Student: What is the target, and where is the site?

Tutor: It is a TraR/DksA family transcriptional regulator from Ferrimonas balearica. The site is mostly loop, joining the chain's opening stretch to a later segment, with some helix alongside.

Student: The target sequence is: MKGGEGTRPVAVLTEAQLAELKARLLQREADSQRQMDELVASLKSRPPCFADAAERADYRRRQGLAERQIQQLQTRLGQIARARARMTRGEYGVCERSGQPIPLARLMAMPEVTTVTKDSED

The starting binder, a nanobody, is: EVQLVESGGGLVQPGGSLRLSCTASGMGYIILSMGWYRQAPGNQRELAATINNDGSTRYADSVKGRFTISRDKNTVYLQMNSLKPEDTAVYYCHLPGRFVDEYMAVYWGQGTQVTVSS

Modelled complex:
Amino acid sequence: MKGGEGTRPVAVLTEAQLAELKARLLQREADSQRQMDELVASLKSRPPCFADAAERADYRRRQGLAERQIQQLQTRLGQIARARARMTRGEYGVCERSGQPIPLARLMAMPEVTTVTKDSED
Amino acid sequence: EVQLVESGGGLVQPGGSLRLSCTASGMGYIILSMGWYRQAPGNQRELAATINNDGSTRYADSVKGRFTISRDKNTVYLQMNSLKPEDTAVYYCHLPGRFVDEYMAVYWGQGTQVTVSS
Repeated sequence: MKGGEGTRPVAVLTEAQLAELKARLLQREADSQRQMDELVASLKSRPPCFADAAERADYRRRQGLAERQIQQLQTRLGQIARARARMTRGEYGVCERSGQPIPLARLMAMPEVTTVTKDSED
Repeated sequence: EVQLVESGGGLVQPGGSLRLSCTASGMGYIILSMGWYRQAPGNQRELAATINNDGSTRYADSVKGRFTISRDKNTVYLQMNSLKPEDTAVYYCHLPGRFVDEYMAVYWGQGTQVTVSS
């Protein structure tokens, strides 16, 4: 094994890029938390008195949509927490599946991603 | 100067065992996690296992129950049991990044060949 010149680093992100991504991640976390809090509050308010069955059915349908949105936000917040933990460990910006650098454009659009390809879930 | 030294690869029969090791030196900072990735011919590099400074571990589904990652300071080990031909690959030691010349960068070992064949 030839190890006389030290191990070469593989550049992932500049200090400026990492700082920008950290700021975007924190903003996305705050926005997601606020949206979730608003949706949760809307589900706890008393239902209005409905004039007919069609209005009641529509109300229940909208409740279901709100509950789905809450689940999506919870998933995003979990992804954000994972991405922040990776920043602490120095692993951020590297695909956790392959070890390839994640393209900067993908990180800038969705800083919570941890892979180079889109996840297959909701 | 950071240096990763990998060892422990080789040729083994199916069902056999190997233990890989990787020692990091020249870091100048506390290494918060270490890990192993592997790359079979014609495939993309894939995670095998990682271990954090607090001892928590993560494994690829394909190796769970057969591989055990462990760590002693700046040396990480991968105990590979019940080896299968599908485990044949070059195994790379991996360190998470630290800023080098204004970049956050990661380190890869040179790789050690593991061959499982009858």

How are changes judged?

Tutor: Every structure and binding outcome here is computed, not measured. Numbering runs sequentially along each chain, without an antibody scheme. Each mutant is made from, and compared with, the best design so far.

Student: What's the predicted binding outcome of N52S with Y103F?

Tutor: No meaningful shift, so the starting design stays. In CDR2, Ser52 only grazes target Arg89, as Asn52 does. In CDR3, Phe103 keeps tyrosine's contacts with target Ala11 and Thr14, suggesting the hydroxyl is dispensable.

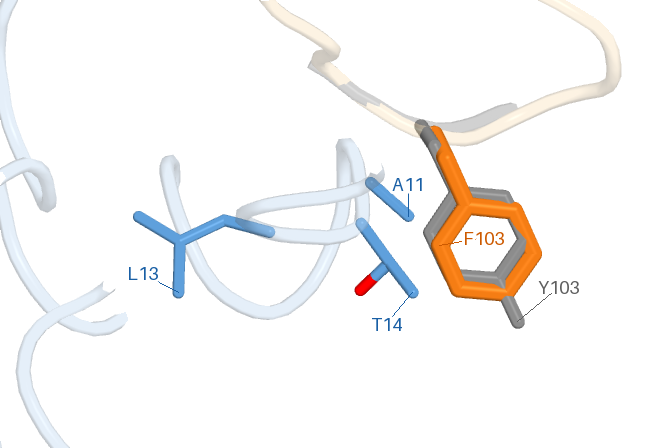
Y103F near target Ala11, Leu13 and Thr14, with the old side chain gray, the new orange and the target blue. In every panel, a dashed line is a polar contact in that particular model; the text follows the consensus of the predictions, so the two can differ.

Student: Would you expect F99K with Y107R to loosen the binder's hold?

Tutor: Yes, it is predicted to loosen greatly, leaving no reliable pose. In CDR3, Phe99 lies against target Glu15 and Leu18, and Tyr107 against target Thr7 and Pro9. Flexible, charged chains probably replace those rings poorly.

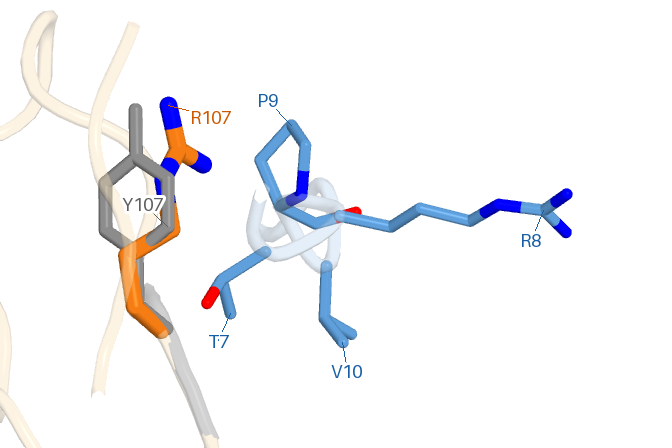
Y107R overlaid on the earlier pose, near target Thr7, Arg8, Pro9 and Val10.

Student: Is G97K with F99M predicted to improve on the best design so far?

Tutor: No, a step backward, with an uncertain pose. CDR3's Gly97 makes a backbone hydrogen bond with target Gly90, where lysine may crowd the loop. Methionine stays hydrophobic but lacks Phe99's flat ring. Either could be responsible.

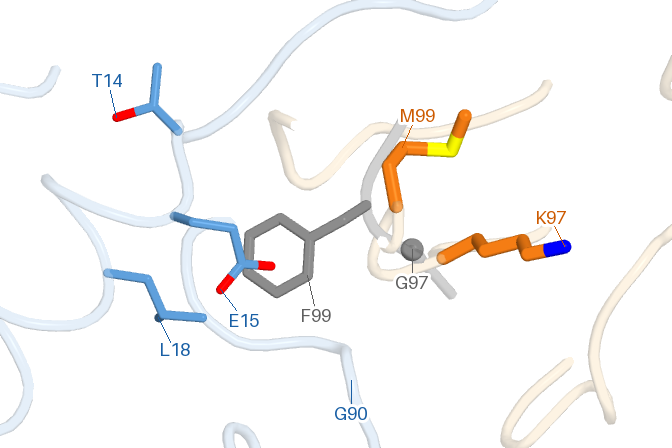
F99M and G97K near target Thr14, Glu15, Leu18 and Gly90.

Student: What's the modelled outcome of A105V with Y107N?

Tutor: A reduction, with no dependable pose. CDR3's Ala105 skims the target from Pro9 to Val12, where a branched side chain may fit awkwardly. Asparagine also gives up the Tyr107 ring that covers target Pro9.

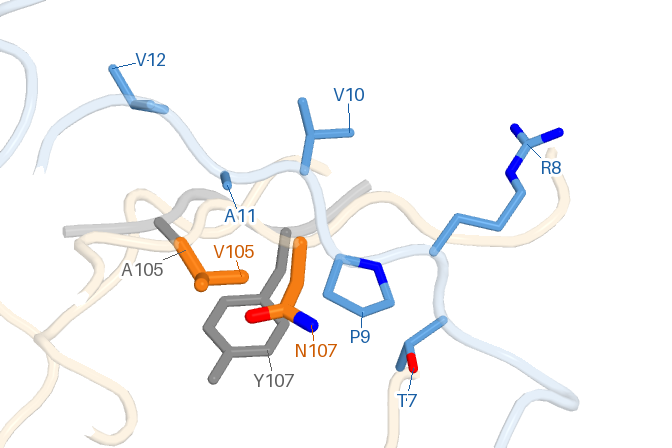
Y107N and A105V beside the target stretch from Thr7 to Val12.

Student: Would you expect N52F with M104P to weaken binding?

Tutor: Yes, sharply, and the prediction finds no convincing pose. CDR3's Met104 hydrogen-bonds through its backbone to target Val12 and Leu13. Proline lacks the amide hydrogen and probably disrupts that pairing, though the bulky Phe52 could also interfere.

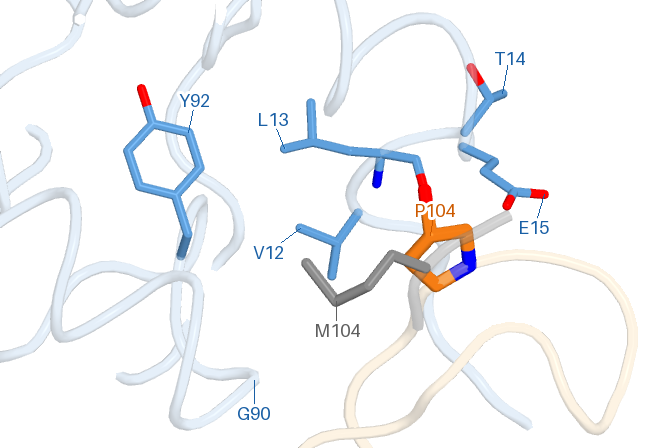
M104P near target Val12, Leu13, Thr14 and Glu15.

Student: Does N52S with V106G come out ahead in the predictions?

Tutor: No, far behind, without a trustworthy pose. CDR3's Val106 pairs its backbone with target Val10 and nestles against target Val12 and Val94. Since N52S is tolerated earlier, losing that hydrophobic side chain is the likelier cause.

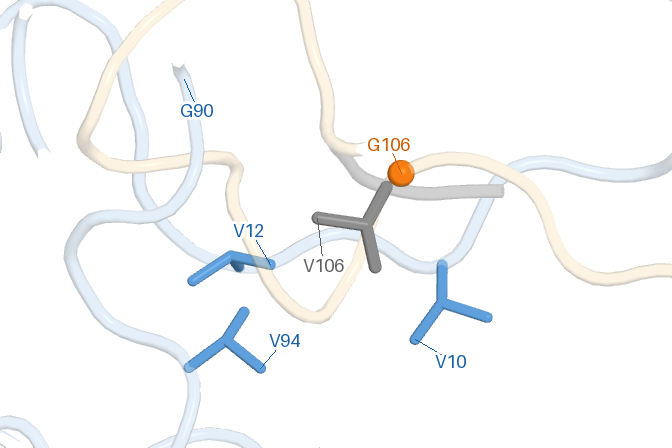
V106G overlaid on the earlier pose, near target Val10, Val12 and Val94.

Student: What's the predicted outcome of Y103V with V106R?

Tutor: A large reduction, and the pose is unresolved. Arginine would bring a long, charged chain to the target's valines, while Val103 offers less surface to target Ala11 and Thr14. Both may cost something.

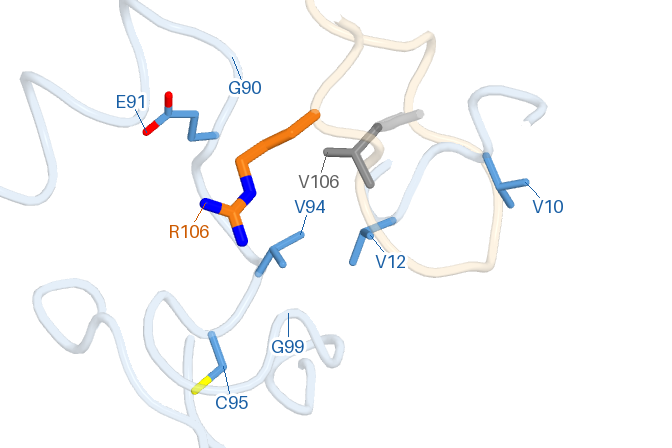
V106R near target Val10, Val12, Glu91 and Val94.

Student: Would you expect N52S with V106I to loosen the hold?

Tutor: No, it is predicted to tighten, making this the best design so far. Ile106 keeps valine's contacts and adds packing against target Val10 and Pro101. Ser52 settles against target Arg89, and binder His94 gains a hydrogen bond to target Gly99's backbone. Fuller hydrophobic filling plausibly helps, though the swaps aren't cleanly separated.

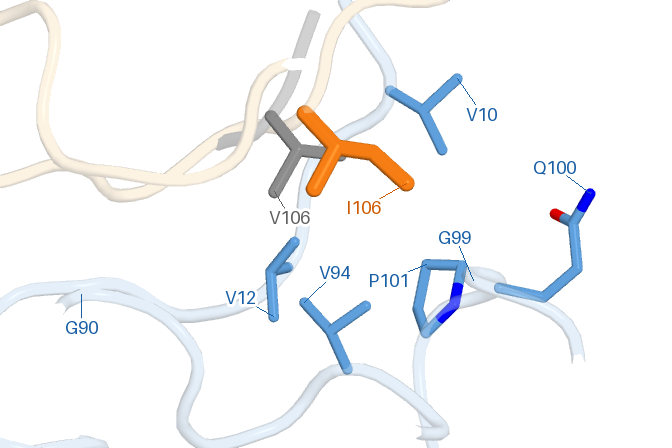
V106I among target Val10, Val12, Val94 and Pro101.

Student: Is Y103D with I106T a predicted improvement on that design?

Tutor: No, a long step backward, with no reliable pose. Threonine is branched like isoleucine but smaller and polar, probably a poor match for the target's valines. Aspartate meanwhile replaces the ring beside target Ala11 and Thr14 with a charge.

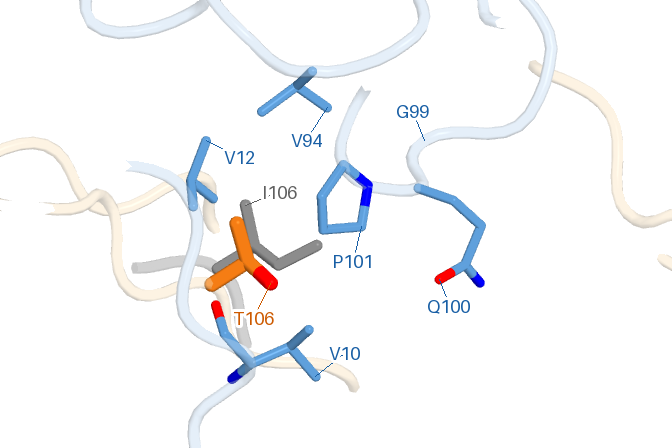
I106T overlaid on the earlier pose, near target Val10, Val12, Val94 and Pro101.

Student: What's the computed outcome of L32D with M104Y?

Tutor: A reduction. Tyr104 keeps the backbone pairing and adds hydrogen bonds to the backbone of target Gly90 and Glu91, but loses methionine's packing on target Val12. In CDR1, Asp32 merely brushes target Arg89, which Leu32 rests against, and binder His94 loses its hydrogen bond. The losses apparently outweigh the new bonds.

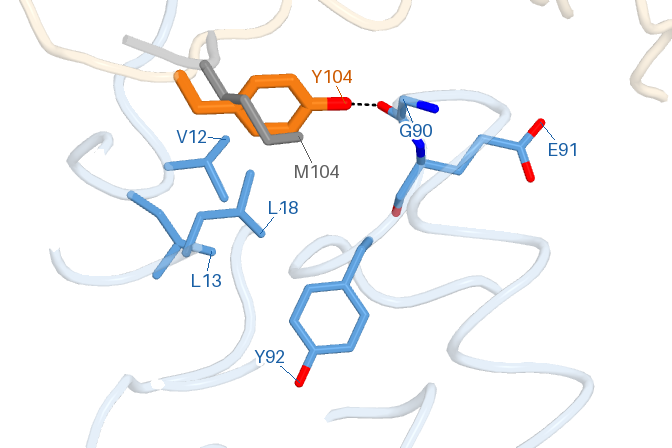
M104Y near target Val12, Leu13, Gly90 and Glu91.

Student: Would you expect S56T with E102L to weaken binding?

Tutor: No, predicted binding strengthens, and this becomes the best design so far. CDR2's Thr56 grazes target Arg89 just as serine does, and CDR3's Leu102 loses a backbone hydrogen bond to target Glu15, so these contacts don't explain it. Removing a negative charge near that glutamate may help. Elsewhere, binder Leu32 gains packing on target Gly90, and Ser52 a hydrogen bond to target Glu91.

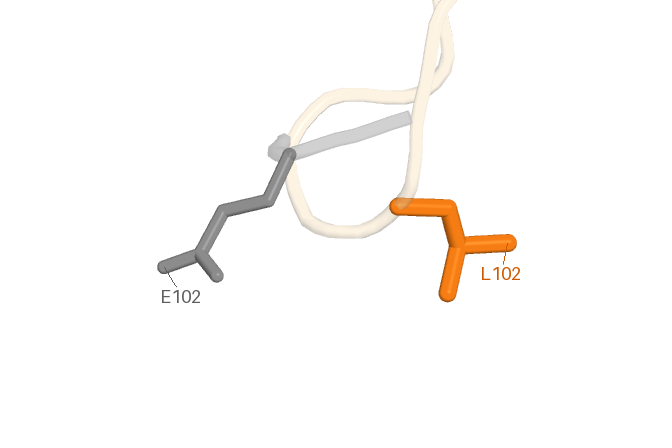
E102L with the old binder overlaid on the new pose, and no target residue near enough to draw.

Student: Is S33N with D54R predicted to be an improvement?

Tutor: No, it falls far behind, with no convincing pose. CDR1's small Ser33 sits against target Glu91, where asparagine may be too large. CDR2's Asp54 lies near target Arg89, so arginine there could bring repulsion.

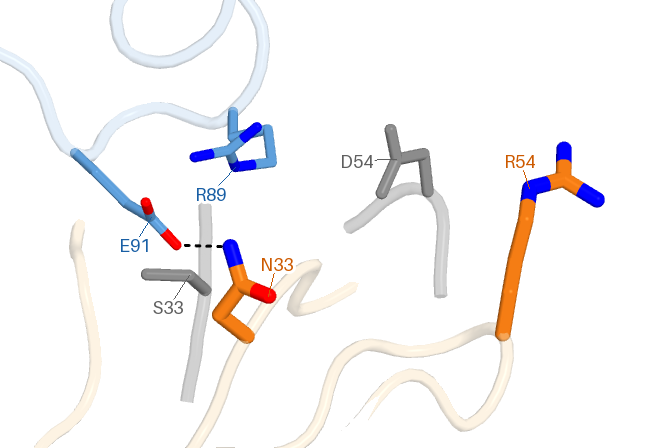
S33N and D54R near target Arg89 and Glu91.

Student: What's the predicted outcome of R58F with Y103N?

Tutor: A large reduction, with the pose uncertain. CDR2's Arg58 lies against target Glu96, and phenylalanine cannot complement that charge. Asn103 also gives up the ring touching target Thr14, so the cause may be shared.

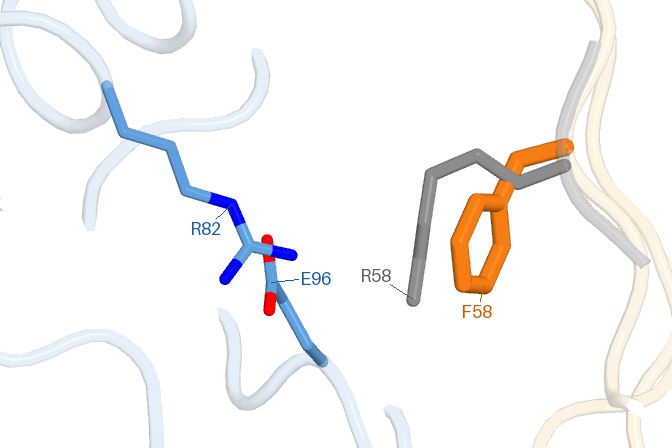
R58F overlaid on the earlier pose, near target Arg82 and Glu96.

Student: Would you expect V100R with I106D to loosen the hold?

Tutor: Yes, severely in the prediction, and no dependable pose remains. CDR3's Val100 hardly reaches target Glu15. The stronger suspect is Asp106, which would bury a charge among target Val12, Val94 and Pro101.

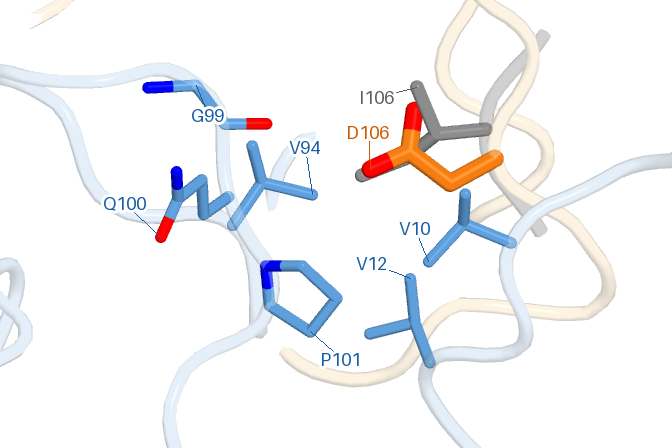
I106D overlaid on the earlier pose, near target Val10, Val12, Val94 and Pro101.

Student: Is N53F with R58F predicted to beat the best design so far?

Tutor: No, it is far behind and lacks a reliable pose. CDR2's Asn53 has no lasting target contact, whereas Arg58 meets target Glu96. A second setback involving R58F points toward the arginine, though Phe53 might disturb its own loop.

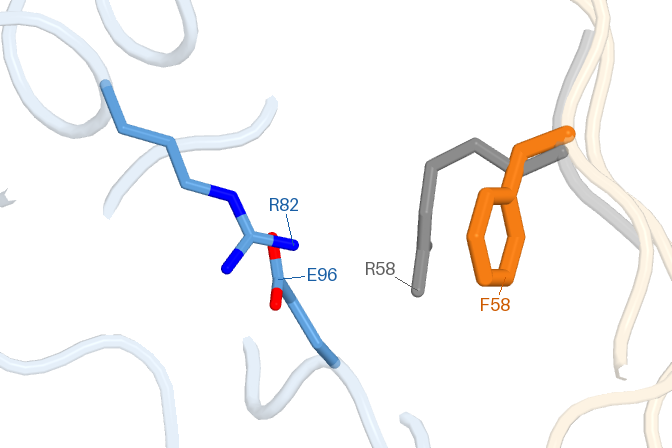
R58F placed on the earlier pose, beside target Arg82 and Glu96.

Student: What's the modelled outcome of P96I with Y103F?

Tutor: An improvement, and both swaps carry forward. CDR3's Pro96 only skims target Gly90, while Ile96 packs against target Glu91 and Val94. Phe103 extends from target Thr14 to Glu15 and Leu18, although binder Met104 loses its backbone bond to target Leu13. Y103F is part of an earlier neutral pair, so Ile96 may matter more, but neither is tested alone.

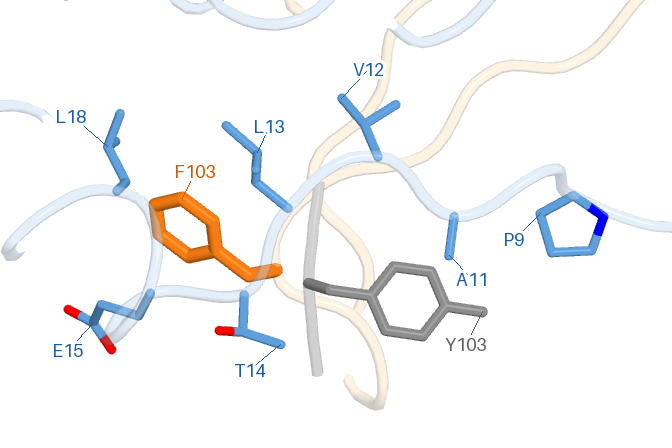
Y103F near target Ala11, Thr14, Glu15 and Leu18.

Student: Would you expect R58N with G97A to weaken binding?

Tutor: Yes, predicted binding weakens. Arg58 forms a salt bridge with target Glu96, despite the nearby positive charge of target Arg82, and Asn58 scarcely reaches either. Neither Gly97 nor Ala97 makes steady contact here, but binder Phe103 loses its packing. The missing salt bridge is a likely contributor.

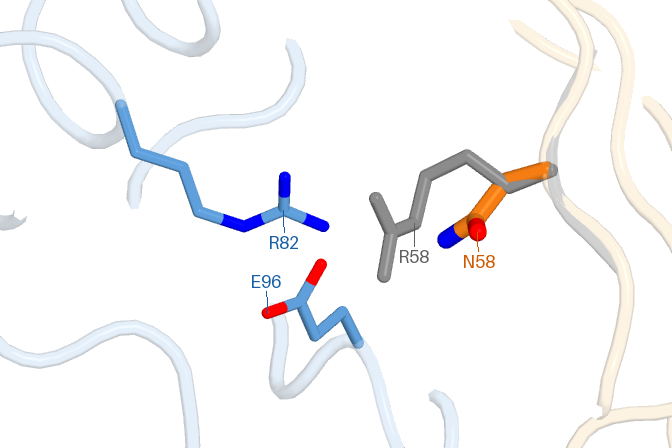
R58N near target Arg82 and Glu96.

Student: Is S52D with A105H a predicted improvement?

Tutor: No, a major step backward, with no trustworthy pose. Ser52 hydrogen-bonds to target Glu91, which aspartate would probably repel. Histidine may also crowd the target stretch from Pro9 to Val12, which Ala105 only brushes.

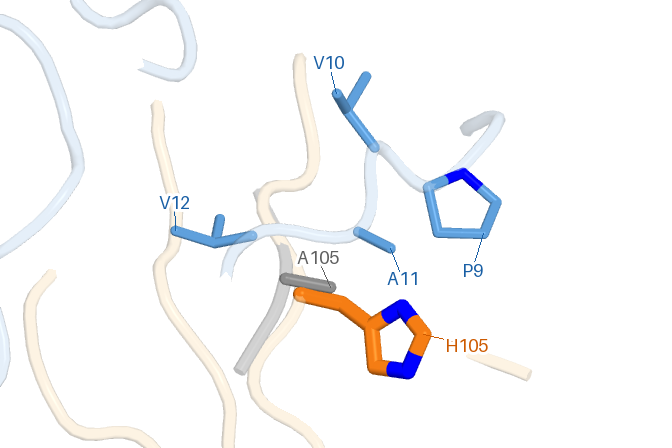
A105H near target Pro9, Val10, Ala11 and Val12.

Student: What's the predicted outcome of I96A with Y107T?

Tutor: A reduction. Ala96 loses isoleucine's packing against target Glu91 and Val94. Tyr107 spans target Gly6 through Pro9, whereas threonine just grazes Thr7 and Pro9. Binder Met104 regains its bond to target Leu13, apparently too little to compensate.

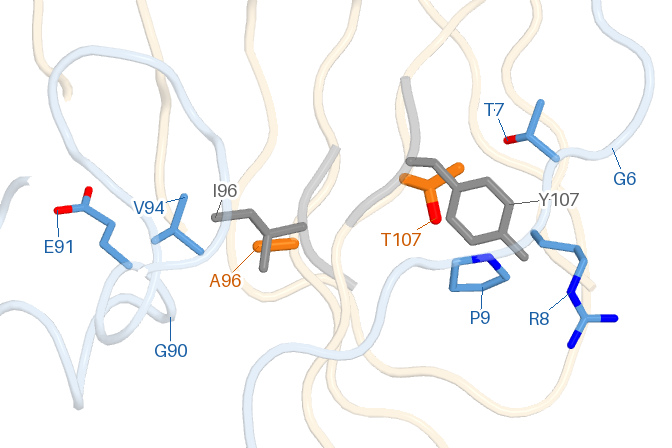
Y107T and I96A near target Gly6 through Pro9, Glu91 and Val94.

Student: Which design is best overall?

Tutor: The one carrying N52S, S56T, P96I, E102L, Y103F and V106I. It has a confidently modelled interface and is predicted to bind far better than the start.

Its sequence is: EVQLVESGGGLVQPGGSLRLSCTASGMGYIILSMGWYRQAPGNQRELAATISNDGTTRYADSVKGRFTISRDKNTVYLQMNSLKPEDTAVYYCHLIGRFVDLFMAIYWGQGTQVTVSS

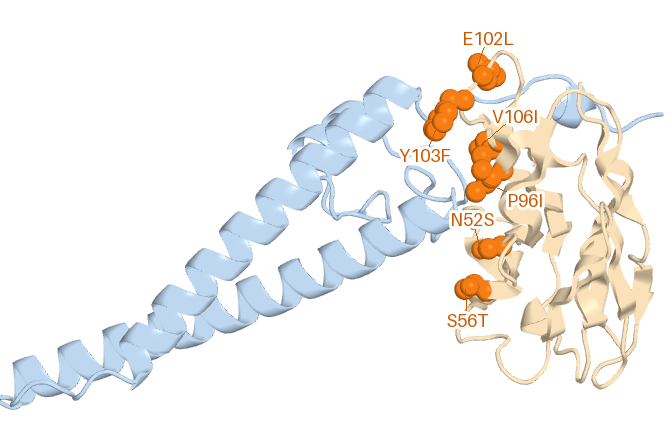
The final complex, with the target pale blue, the binder pale orange and the changed side chains as orange spheres.

Student: What does this target want from a binder?

Tutor: The predictions favor a CDR3 that pairs its backbone with the target's opening stretch, Met104 with target Val12 and Ile106 with target Val10. They favor isoleucine at binder positions 96 and 106, both against target Val94, and aromatic rings at 103, by target Leu18, and 107, by target Pro9.

On the polar side, they favor small Ser33 and Ser52 beside target Glu91, and Arg58 opposite target Glu96. Binder His94 and framework residues Tyr37, Leu47 and Trp108 hold the target loop from Arg97 to Gly99.

Because the swaps come in pairs, individual effects remain inferences. Still, the predictions argue against glycine, polar or charged side chains at binder position 106, proline at 104, extra bulk at 105, a negative charge at 52, and giving up Arg58 or the rings at 103 and 107.